The target is the FAD assembly factor SdhE from Pseudomonadota.

Target sequence: MTNNIEIRRRRLKYRTSHTGTKETDILLGSFVEVFIESLDESEIQDFEDLLSIGNDPLVFNWIVSRESAPKEFDTPLLKKIQNHVVERDIL

Starting binder: SASDEVAKTEKKIRNARRLIANAEDEIRRLPGDSDQRRDLVTLLGTLQEILPEKYAELARRRAARAASGGQ

The predicted pose of the binder on its target:
Amino acid sequence: MTNNIEIRRRRLKYRTSHTGTKETDILLGSFVEVFIESLDESEIQDFEDLLSIGNDPLVFNWIVSRESAPKEFDTPLLKKIQNHVVERDIL
Amino acid sequence: SASDEVAKTEKKIRNARRLIANAEDEIRRLPGDSDQRRDLVTLLGTLQEILPEKYAELARRRAARAASGGQ
């Protein structure tokens, strides 16, 4: 049986390539491509919470560090995404 | 190196331009009253602020490369 966390990883892969704005999906899809298999359950939960906001411009601003995320979203997972964008010279 | 910094900035500009073009194209296809279109217009505005910042950075990086003899 496929376990719960693997189902959640597959769902995250789908969401970050198909269901958000293309602009946000390109940043998050790039991150997912590298990191999704190494994220633990807490990081998966944080990622799901981030995507559940339903405000892609706000999340985009946090990811590219043009606006500070509030404490409940300023997680180690968000920091990994931000660092990925910087280290890969994405934007 | 100075040449590496120029190349990194050029990449960021290409990516920003691609994101802008994608947003503009999608905005043209969406209903005027959709939440998705409103979000894309906001995102486009952010990208349009980012792009000139990158061109200013590119100009600085190119000047630094020229001062270092193209290194």

Every structure and binding outcome here comes from computation, and none has been measured.

## Candidate 1: Lys11Tyr + Lys12Phe

Applied to the starting binder, our first reference, Lys11Tyr + Lys12Phe is predicted to be highly detrimental to binding. Both lysines sit on the binder's first helix against the target's Asp89. Lys11 also hydrogen bonds to the backbone of target Arg88, and Lys12 touches target Leu91. The variant cannot be placed reliably, perhaps because aromatic rings remove positive charge beside an acidic residue.

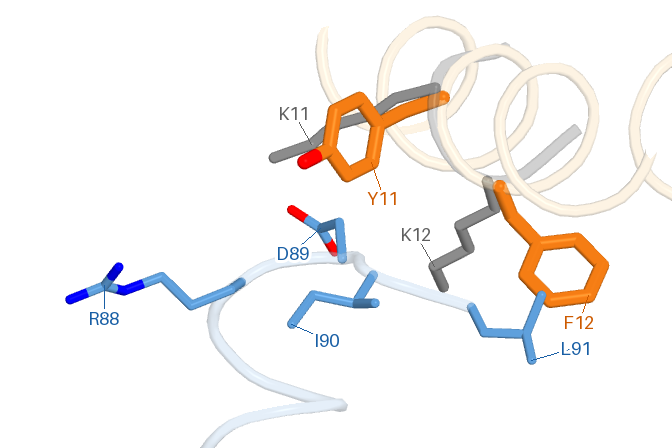
Lys11Tyr + Lys12Phe overlaid on the reference pose near target Arg88, Asp89 and Leu91, with old side chains gray, new ones orange and target residues blue. These views use one predicted model apiece and draw its polar contacts as dashes; some don't hold up in repeat predictions, and the text doesn't count them.

## Candidate 2: Asn15Lys + Leu19Asn

The Asn15Lys + Leu19Asn variant looks like a much worse binder in the model. Along the reference's first helix, Asn15 hydrogen bonds to the backbone of target Ile90, and Leu19 rests against target Glu23, Ile26 and Leu91. No dependable complex emerges. Lysine may be too long to keep that bond, and asparagine is a polar substitute in a largely greasy spot.

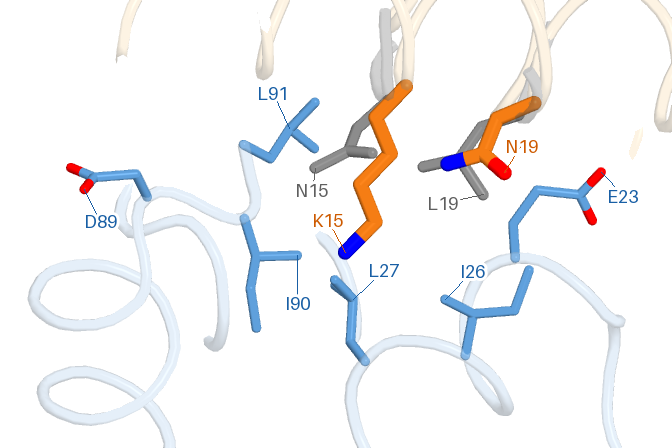
Asn15Lys + Leu19Asn overlaid on the reference pose near target Glu23, Ile26, Ile90 and Leu91.

## Candidate 3: Asp39Trp + Leu43Tyr + Ile50Glu

In silico, Asp39Trp + Leu43Tyr + Ile50Glu sends predicted affinity far below the reference's. On the binder's second helix, Asp39 meets the target's Pro57, Leu43 its Glu23 and Phe60, and Ile50 its Arg66 and Leu91. The new binding mode is uncertain. The big rings could crowd this face, or the glutamate could spoil a hydrophobic contact.

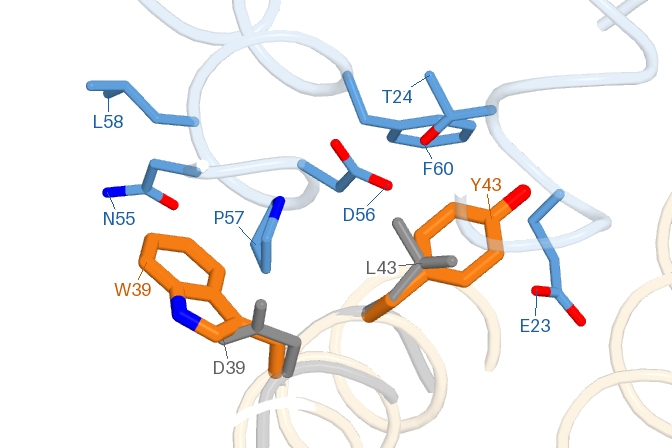
Asp39Trp and Leu43Tyr overlaid on the reference pose near target Glu23, Pro57 and Phe60.

## Candidate 4: Ala16Asp + Asn22Glu + Glu26Gln

In our computational screen, Ala16Asp + Asn22Glu + Glu26Gln is predicted to weaken binding sharply. Binder Ala16 only grazes the target's Leu91, and Asn22 its Glu23 and Ile26. Binder Glu26 lies near that same Glu23, so glutamine should ease a repulsion. Yet the variant finds no convincing fit, possibly because the other swaps add acids near Glu23 and the target's C-terminus.

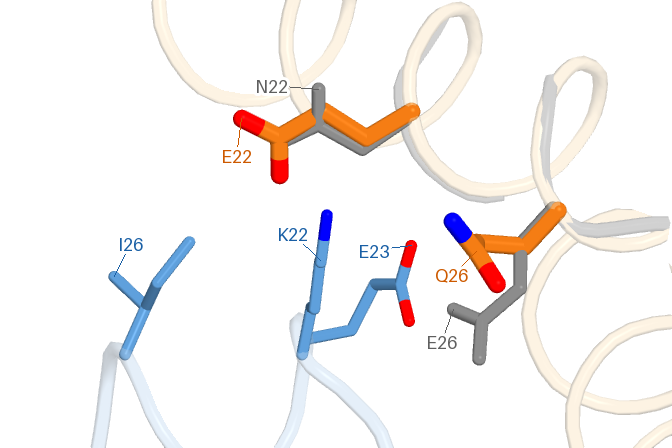
Asn22Glu and Glu26Gln overlaid on the reference pose near target Lys22, Glu23 and Ile26.

## Candidate 5: Glu26Tyr + Lys54Glu

Glu26Tyr + Lys54Glu is predicted to do serious harm to binding. Tyrosine removes the like-charge pairing of binder Glu26 with target Glu23, while Lys54, on the second helix, only brushes target Leu91. With no trustworthy structure, the cause is open. Leu91 ends the target chain, though, and its terminal carboxylate might repel a glutamate.

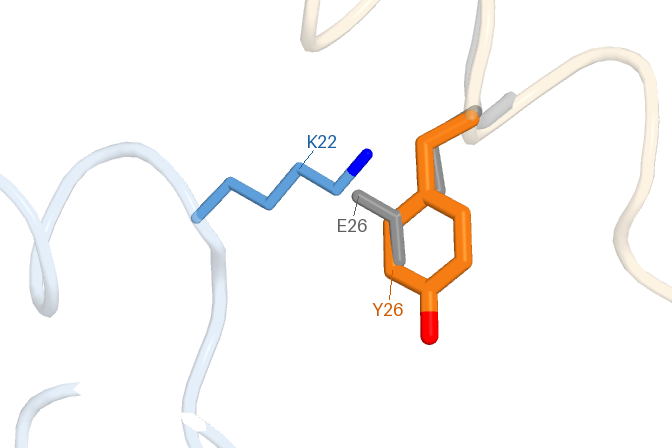
Glu26Tyr overlaid on the reference pose beside target Lys22.

## Candidate 6: Lys12Glu + Leu43Pro

The Lys12Glu + Leu43Pro variant is expected to bind far less well than the reference, and its placement is unresolved. Binder position 12, which touches target Asp89 and Leu91, now brings acid against acid. Proline replaces the leucine lying against target Glu23 and Phe60, and tends to disrupt a helix. Either swap could be enough.

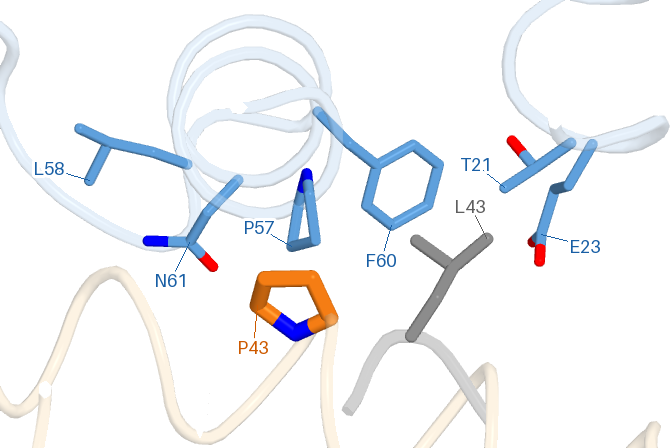
Leu43Pro with target Glu23, Pro57 and Phe60.

## Candidate 7: Glu26Lys + Ile50Asp + Glu53Asp

With Glu26Lys + Ile50Asp + Glu53Asp, computed affinity falls steeply. Lysine looks like a sensible neighbor for target Glu23. However, binder Ile50 gives up its nonpolar surface against target Arg66 and Leu91, and shortening Glu53 may put its salt bridge to Arg66 out of reach. These are guesses, since the model settles on no clear arrangement.

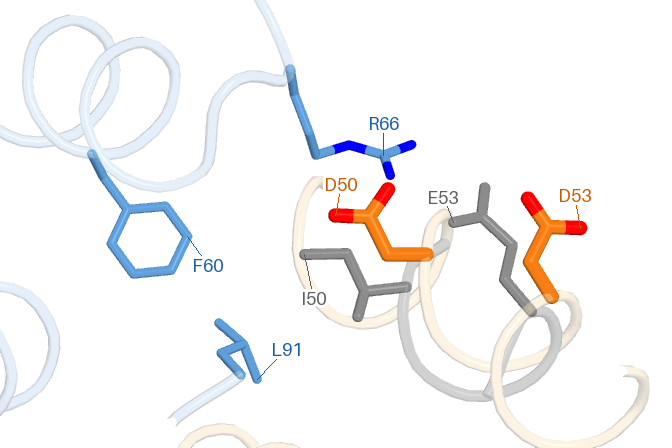
Ile50Asp and Glu53Asp overlaid on the reference pose near target Phe60, Arg66 and Leu91.

## Candidate 8: Leu19Ile + Glu49Tyr

Our screen predicts that Leu19Ile + Glu49Tyr greatly weakens binding. Isoleucine keeps binder position 19 hydrophobic but changes the shape offered to target Glu23, Ile26 and Leu91. Tyrosine cannot reproduce the salt bridge from binder Glu49 to target Arg66. That loss is a plausible cause, but the variant docks too uncertainly to tell.

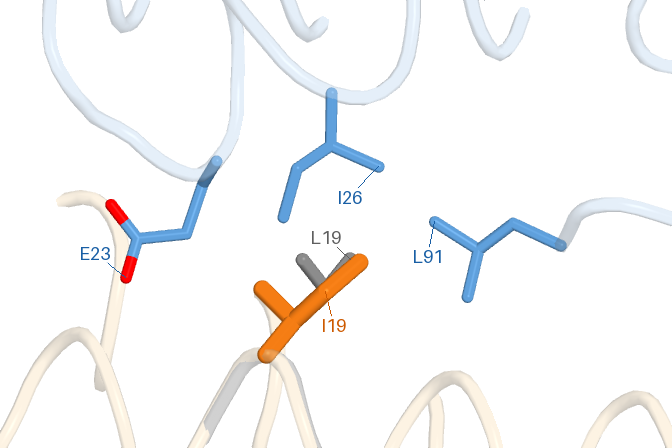
Leu19Ile overlaid on the reference pose near target Glu23, Ile26 and Leu91.

## Candidate 9: Leu43Ile

Applied to this binder, Leu43Ile is predicted to be highly beneficial. Leucine touches the target's Glu23 and Phe60, while isoleucine keeps both and also reaches Thr21 and Pro57. Branching closer to the backbone seems to fill this space better. Elsewhere, binder Thr46 gains a hydrogen bond to target Asn61, and Ile50 loses touch with target Leu91. This variant becomes the reference.

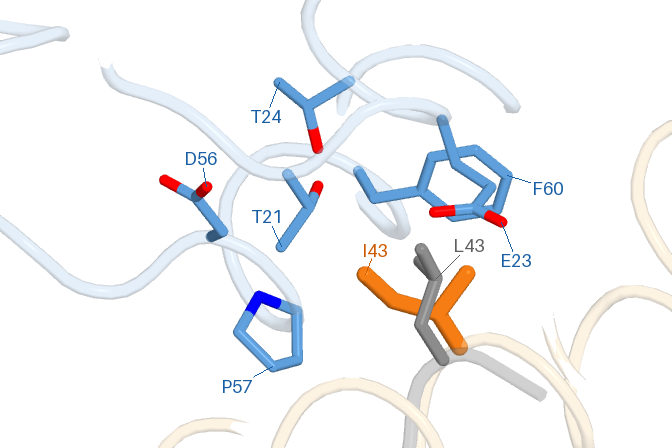
Leu43Ile with target Thr21, Glu23, Pro57 and Phe60.

## Candidate 10: Lys8Met + Leu47Glu + Ile50Arg

The Lys8Met + Leu47Glu + Ile50Arg variant looks far weaker than the new reference in the model, with no credible docking. Binder position 8 loses its charge beside target Asp89. Meanwhile, Leu47 (against target Phe60 and Leu91) and Ile50 (against target Val64 and Arg66) both gain one. Burying those charges is probably costly, especially with arginine facing arginine.

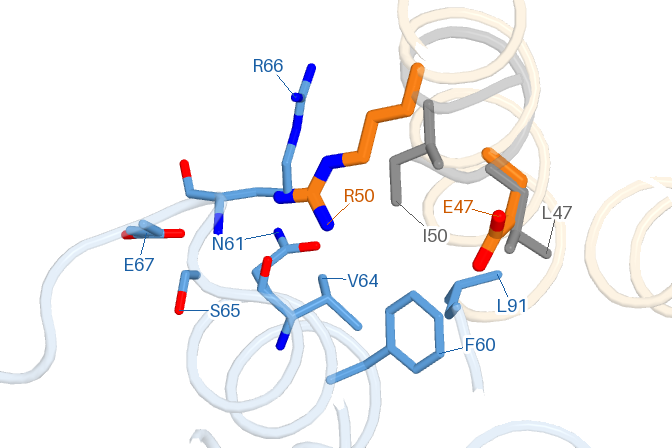
Leu47Glu and Ile50Arg overlaid on the reference pose near target Phe60, Val64, Arg66 and Leu91.

## Candidate 11: Leu19Ile + Asp39Trp + Lys54Ala

In silico, Leu19Ile + Asp39Trp + Lys54Ala brings a large decline in predicted affinity. In the reference, Leu19 contacts the target's Glu23 and Leu91, Asp39 its Pro57, and Lys54 just skims its Leu91. The variant's position is ambiguous. Leu19Ile and Asp39Trp have each appeared in an earlier losing combination, which makes them suspects without isolating either.

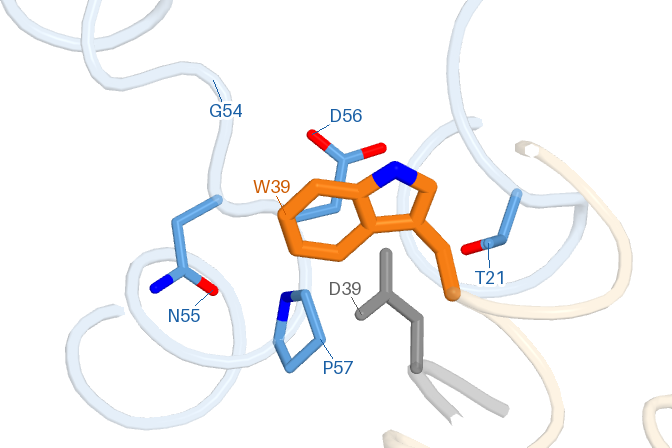
Asp39Trp with target Thr21, Asp56 and Pro57.

## Candidate 12: Thr46Leu

The screen predicts that Thr46Leu weakens binding substantially. On the binder's second helix, Thr46 lies against target Phe60 and Arg66 and hydrogen bonds to Asn61. Leucine still touches Phe60 and Asn61, but the bond and the Arg66 contact disappear. The site appears to prefer a small, polar side chain to a larger hydrophobic one.

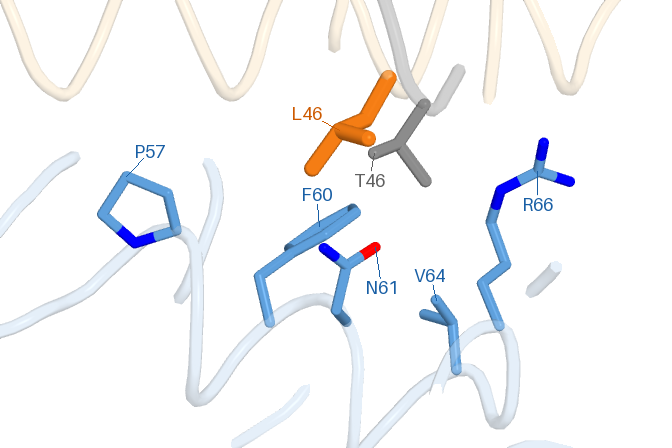
Thr46Leu with target Phe60, Asn61 and Arg66.

## Candidate 13: Lys12Arg + Glu26Arg

Lys12Arg + Glu26Arg is predicted to be very damaging to binding. The first swap preserves positive charge against target Asp89 and Leu91. The second reverses the charge at binder position 26, which has no consistent partner in this reference. The model cannot place the variant with any certainty, and the old contacts do not explain why.

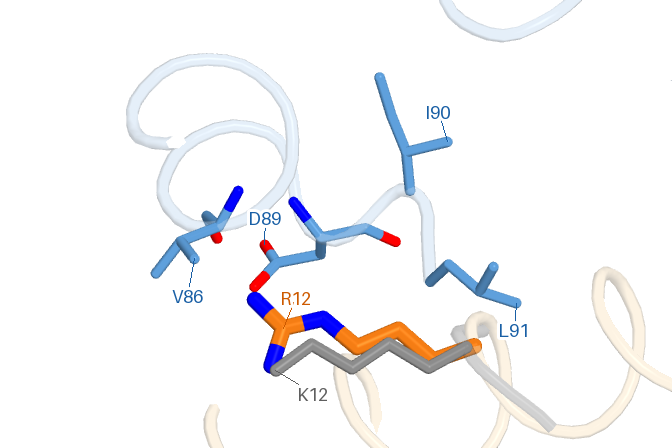
Lys12Arg overlaid on the reference pose near target Val86, Asp89 and Leu91.

## Candidate 14: Lys8Arg + Ala23Ser + Leu40Thr

The Lys8Arg + Ala23Ser + Leu40Thr variant looks like a better binder in the model. Arg8 keeps the lysine's contact with target Asp89. Where binder Ala23 only grazed target Glu23, serine hydrogen bonds to it. Thr40 stays peripheral, lightly touching target Thr21 and Glu23, and binder Glu26 gains a salt bridge to target Lys22. The new polar contacts may explain the gain, though no swap can be credited alone. All three carry forward.

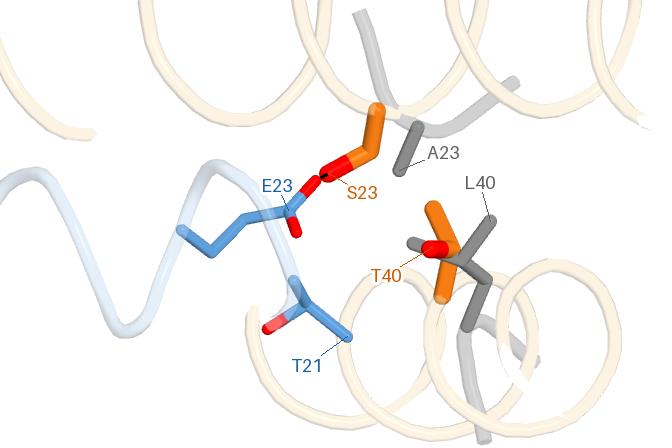
Ala23Ser and Leu40Thr with target Thr21 and Glu23.

## Candidate 15: Lys12Arg + Val41Ile

With Lys12Arg + Val41Ile, computed affinity improves over the reference. Arg12 retains the contacts with target Asp89 and Leu91, adding a salt bridge to Asp89 and a hydrogen bond to the backbone of target Val86. Binder Arg8 picks up those same new interactions, as suits arginine's broad, donor-rich tip.

Binder position 41 has no lasting target contact before or after, so Arg12 is the likelier contributor, though an indirect effect is possible. The result also shifts suspicion in candidate 13 toward Glu26Arg, albeit on a different background. Both swaps join the reference.

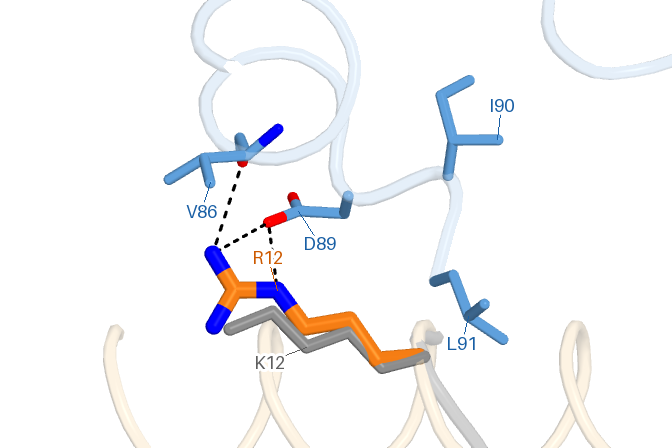
Lys12Arg with target Val86, Asp89 and Leu91.

## Candidate 16: Arg12Phe + Ile43Met

In our screen, Arg12Phe + Ile43Met is predicted to weaken binding severely, leaving no well-defined complex. Phenylalanine can supply neither Arg12's salt bridge to target Asp89 nor its hydrogen bond to target Val86. Flexible, unbranched methionine may also fit poorly where binder Ile43 nestles among target Thr21, Glu23, Asp56, Pro57 and Phe60.

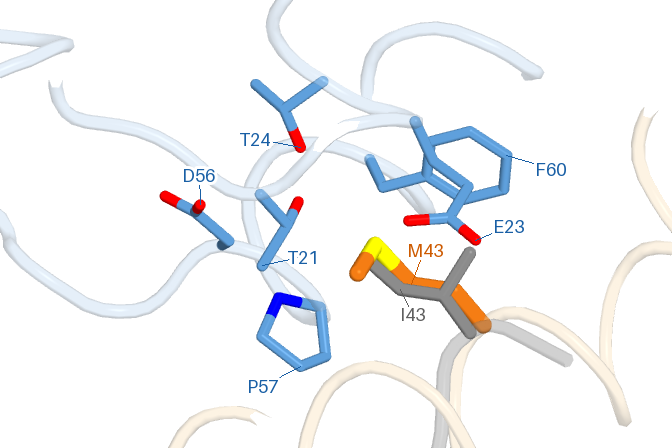
Ile43Met with target Thr21, Glu23, Asp56, Pro57 and Phe60.

## Candidate 17: Leu19Phe

Applied to this binder, Leu19Phe is predicted to be roughly neutral. Leucine touches the target's Glu23 and Ile26, and the ring extends that to Leu27, Ile90 and Leu91. There seems to be room for a larger hydrophobic group, but the added contact brings no clear predicted benefit. The reference keeps leucine.

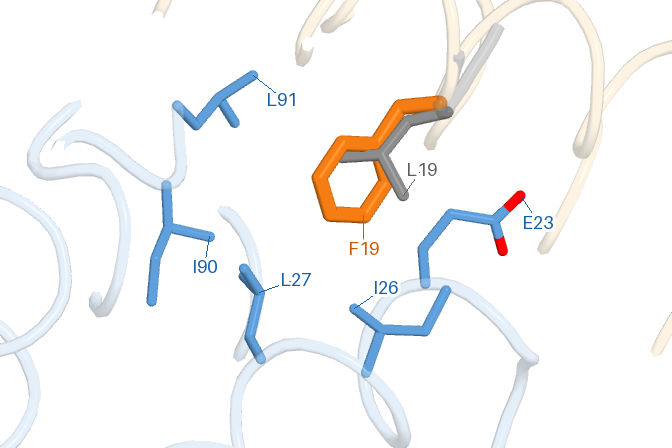
Leu19Phe with target Glu23, Ile26, Leu27, Ile90 and Leu91.

## Candidate 18: Thr46Val + Glu49Leu + Ile50Glu

The Thr46Val + Glu49Leu + Ile50Glu variant is modelled as a much poorer binder, with no reliable orientation. Binder position 46, now touching only target Phe60, loses its hydroxyl. Glu49 loses its salt bridge to target Arg66, and an acid replaces Ile50 against that arginine. Moving the charge along by one residue apparently does not compensate, though any of the swaps could be responsible.

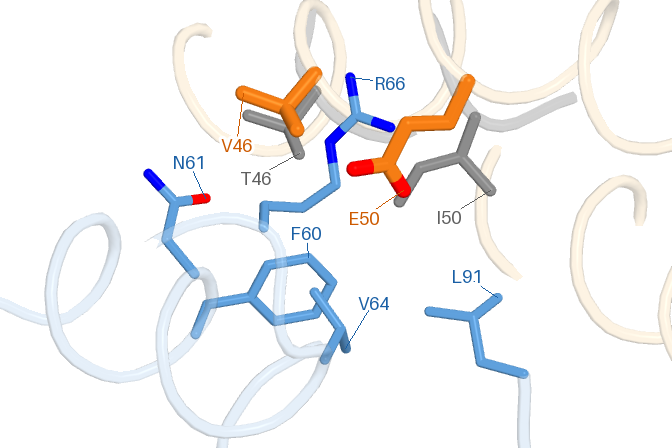
Thr46Val and Ile50Glu overlaid on the reference pose near target Phe60, Asn61 and Arg66.

## Candidate 19: Glu26Lys + Gln36Val + Asp39Glu

In silico, Glu26Lys + Gln36Val + Asp39Glu lowers predicted affinity dramatically. Binder position 26 trades contact with target Lys22 for a hydrogen bond to the backbone of target Gly20. Val36 sits against Gly20, where glutamine only skirted it and Thr21. Glu39 keeps the contact with target Pro57 but brings its charge close to target Asp56.

Binder Thr46 regains its bond to target Asn61, while Arg8 loses its bond to target Val86. That loss and the repulsion from Asp56 may outweigh the new contacts. The reference stands.

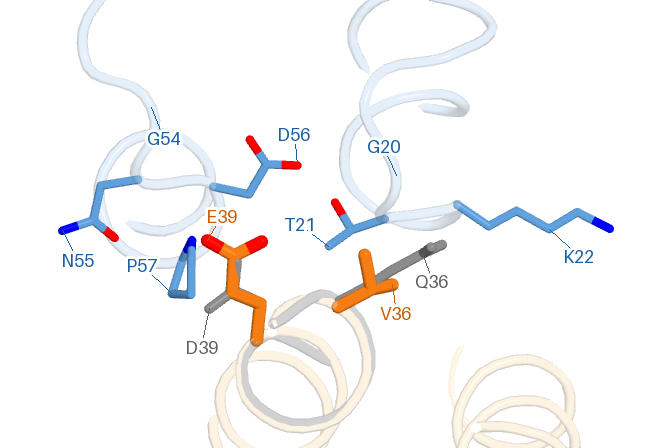
Gln36Val and Asp39Glu with target Gly20, Thr21, Asp56 and Pro57.

## What SdhE wants from a binder

The best design is candidate 15, which carries Lys8Arg + Lys12Arg + Ala23Ser + Leu40Thr + Val41Ile + Leu43Ile. It is predicted to bind far better than the start, through a confidently modelled interface.

Final binder: SASDEVARTEKRIRNARRLIANSEDEIRRLPGDSDQRRDTITILGTLQEILPEKYAELARRRAARAASGGQ

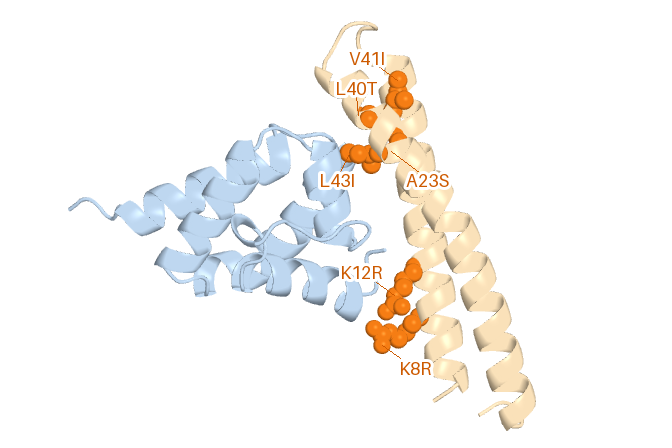
The final complex, with the target pale blue, the binder pale orange and side chains that differ from the start as orange spheres.

On the binder's first helix, the predictions favor positive charges and hydrogen bond donors facing the target's tail. Arg8 and Arg12 pair with target Asp89, and along with Lys11 and Asn15 they bond to the nearby target backbone. Binder position 19 accepts leucine or phenylalanine against target Ile26, and Ser23 offers a hydroxyl to target Glu23.

On the second helix, they favor a closely fitted core over target Pro57 and Phe60. Isoleucine at binder position 43 is the best-supported gain, with a small, polar threonine at 46 and hydrophobic Leu47 and Ile50 alongside. At the edge, binder Glu49 and Glu53 form salt bridges to target Arg66, and Lys54 bonds to the backbone of target Leu91.

The clearest thing to avoid is leucine at binder position 46. The other warnings come from combined swaps and are less certain: aromatics or acids at 12, charges at 47 or 50, bulkier residues at 39, and removing the acids that face target Arg66. Every candidate that replaces binder Glu26 also fares badly, so the predictions favor keeping it despite its early proximity to target Glu23.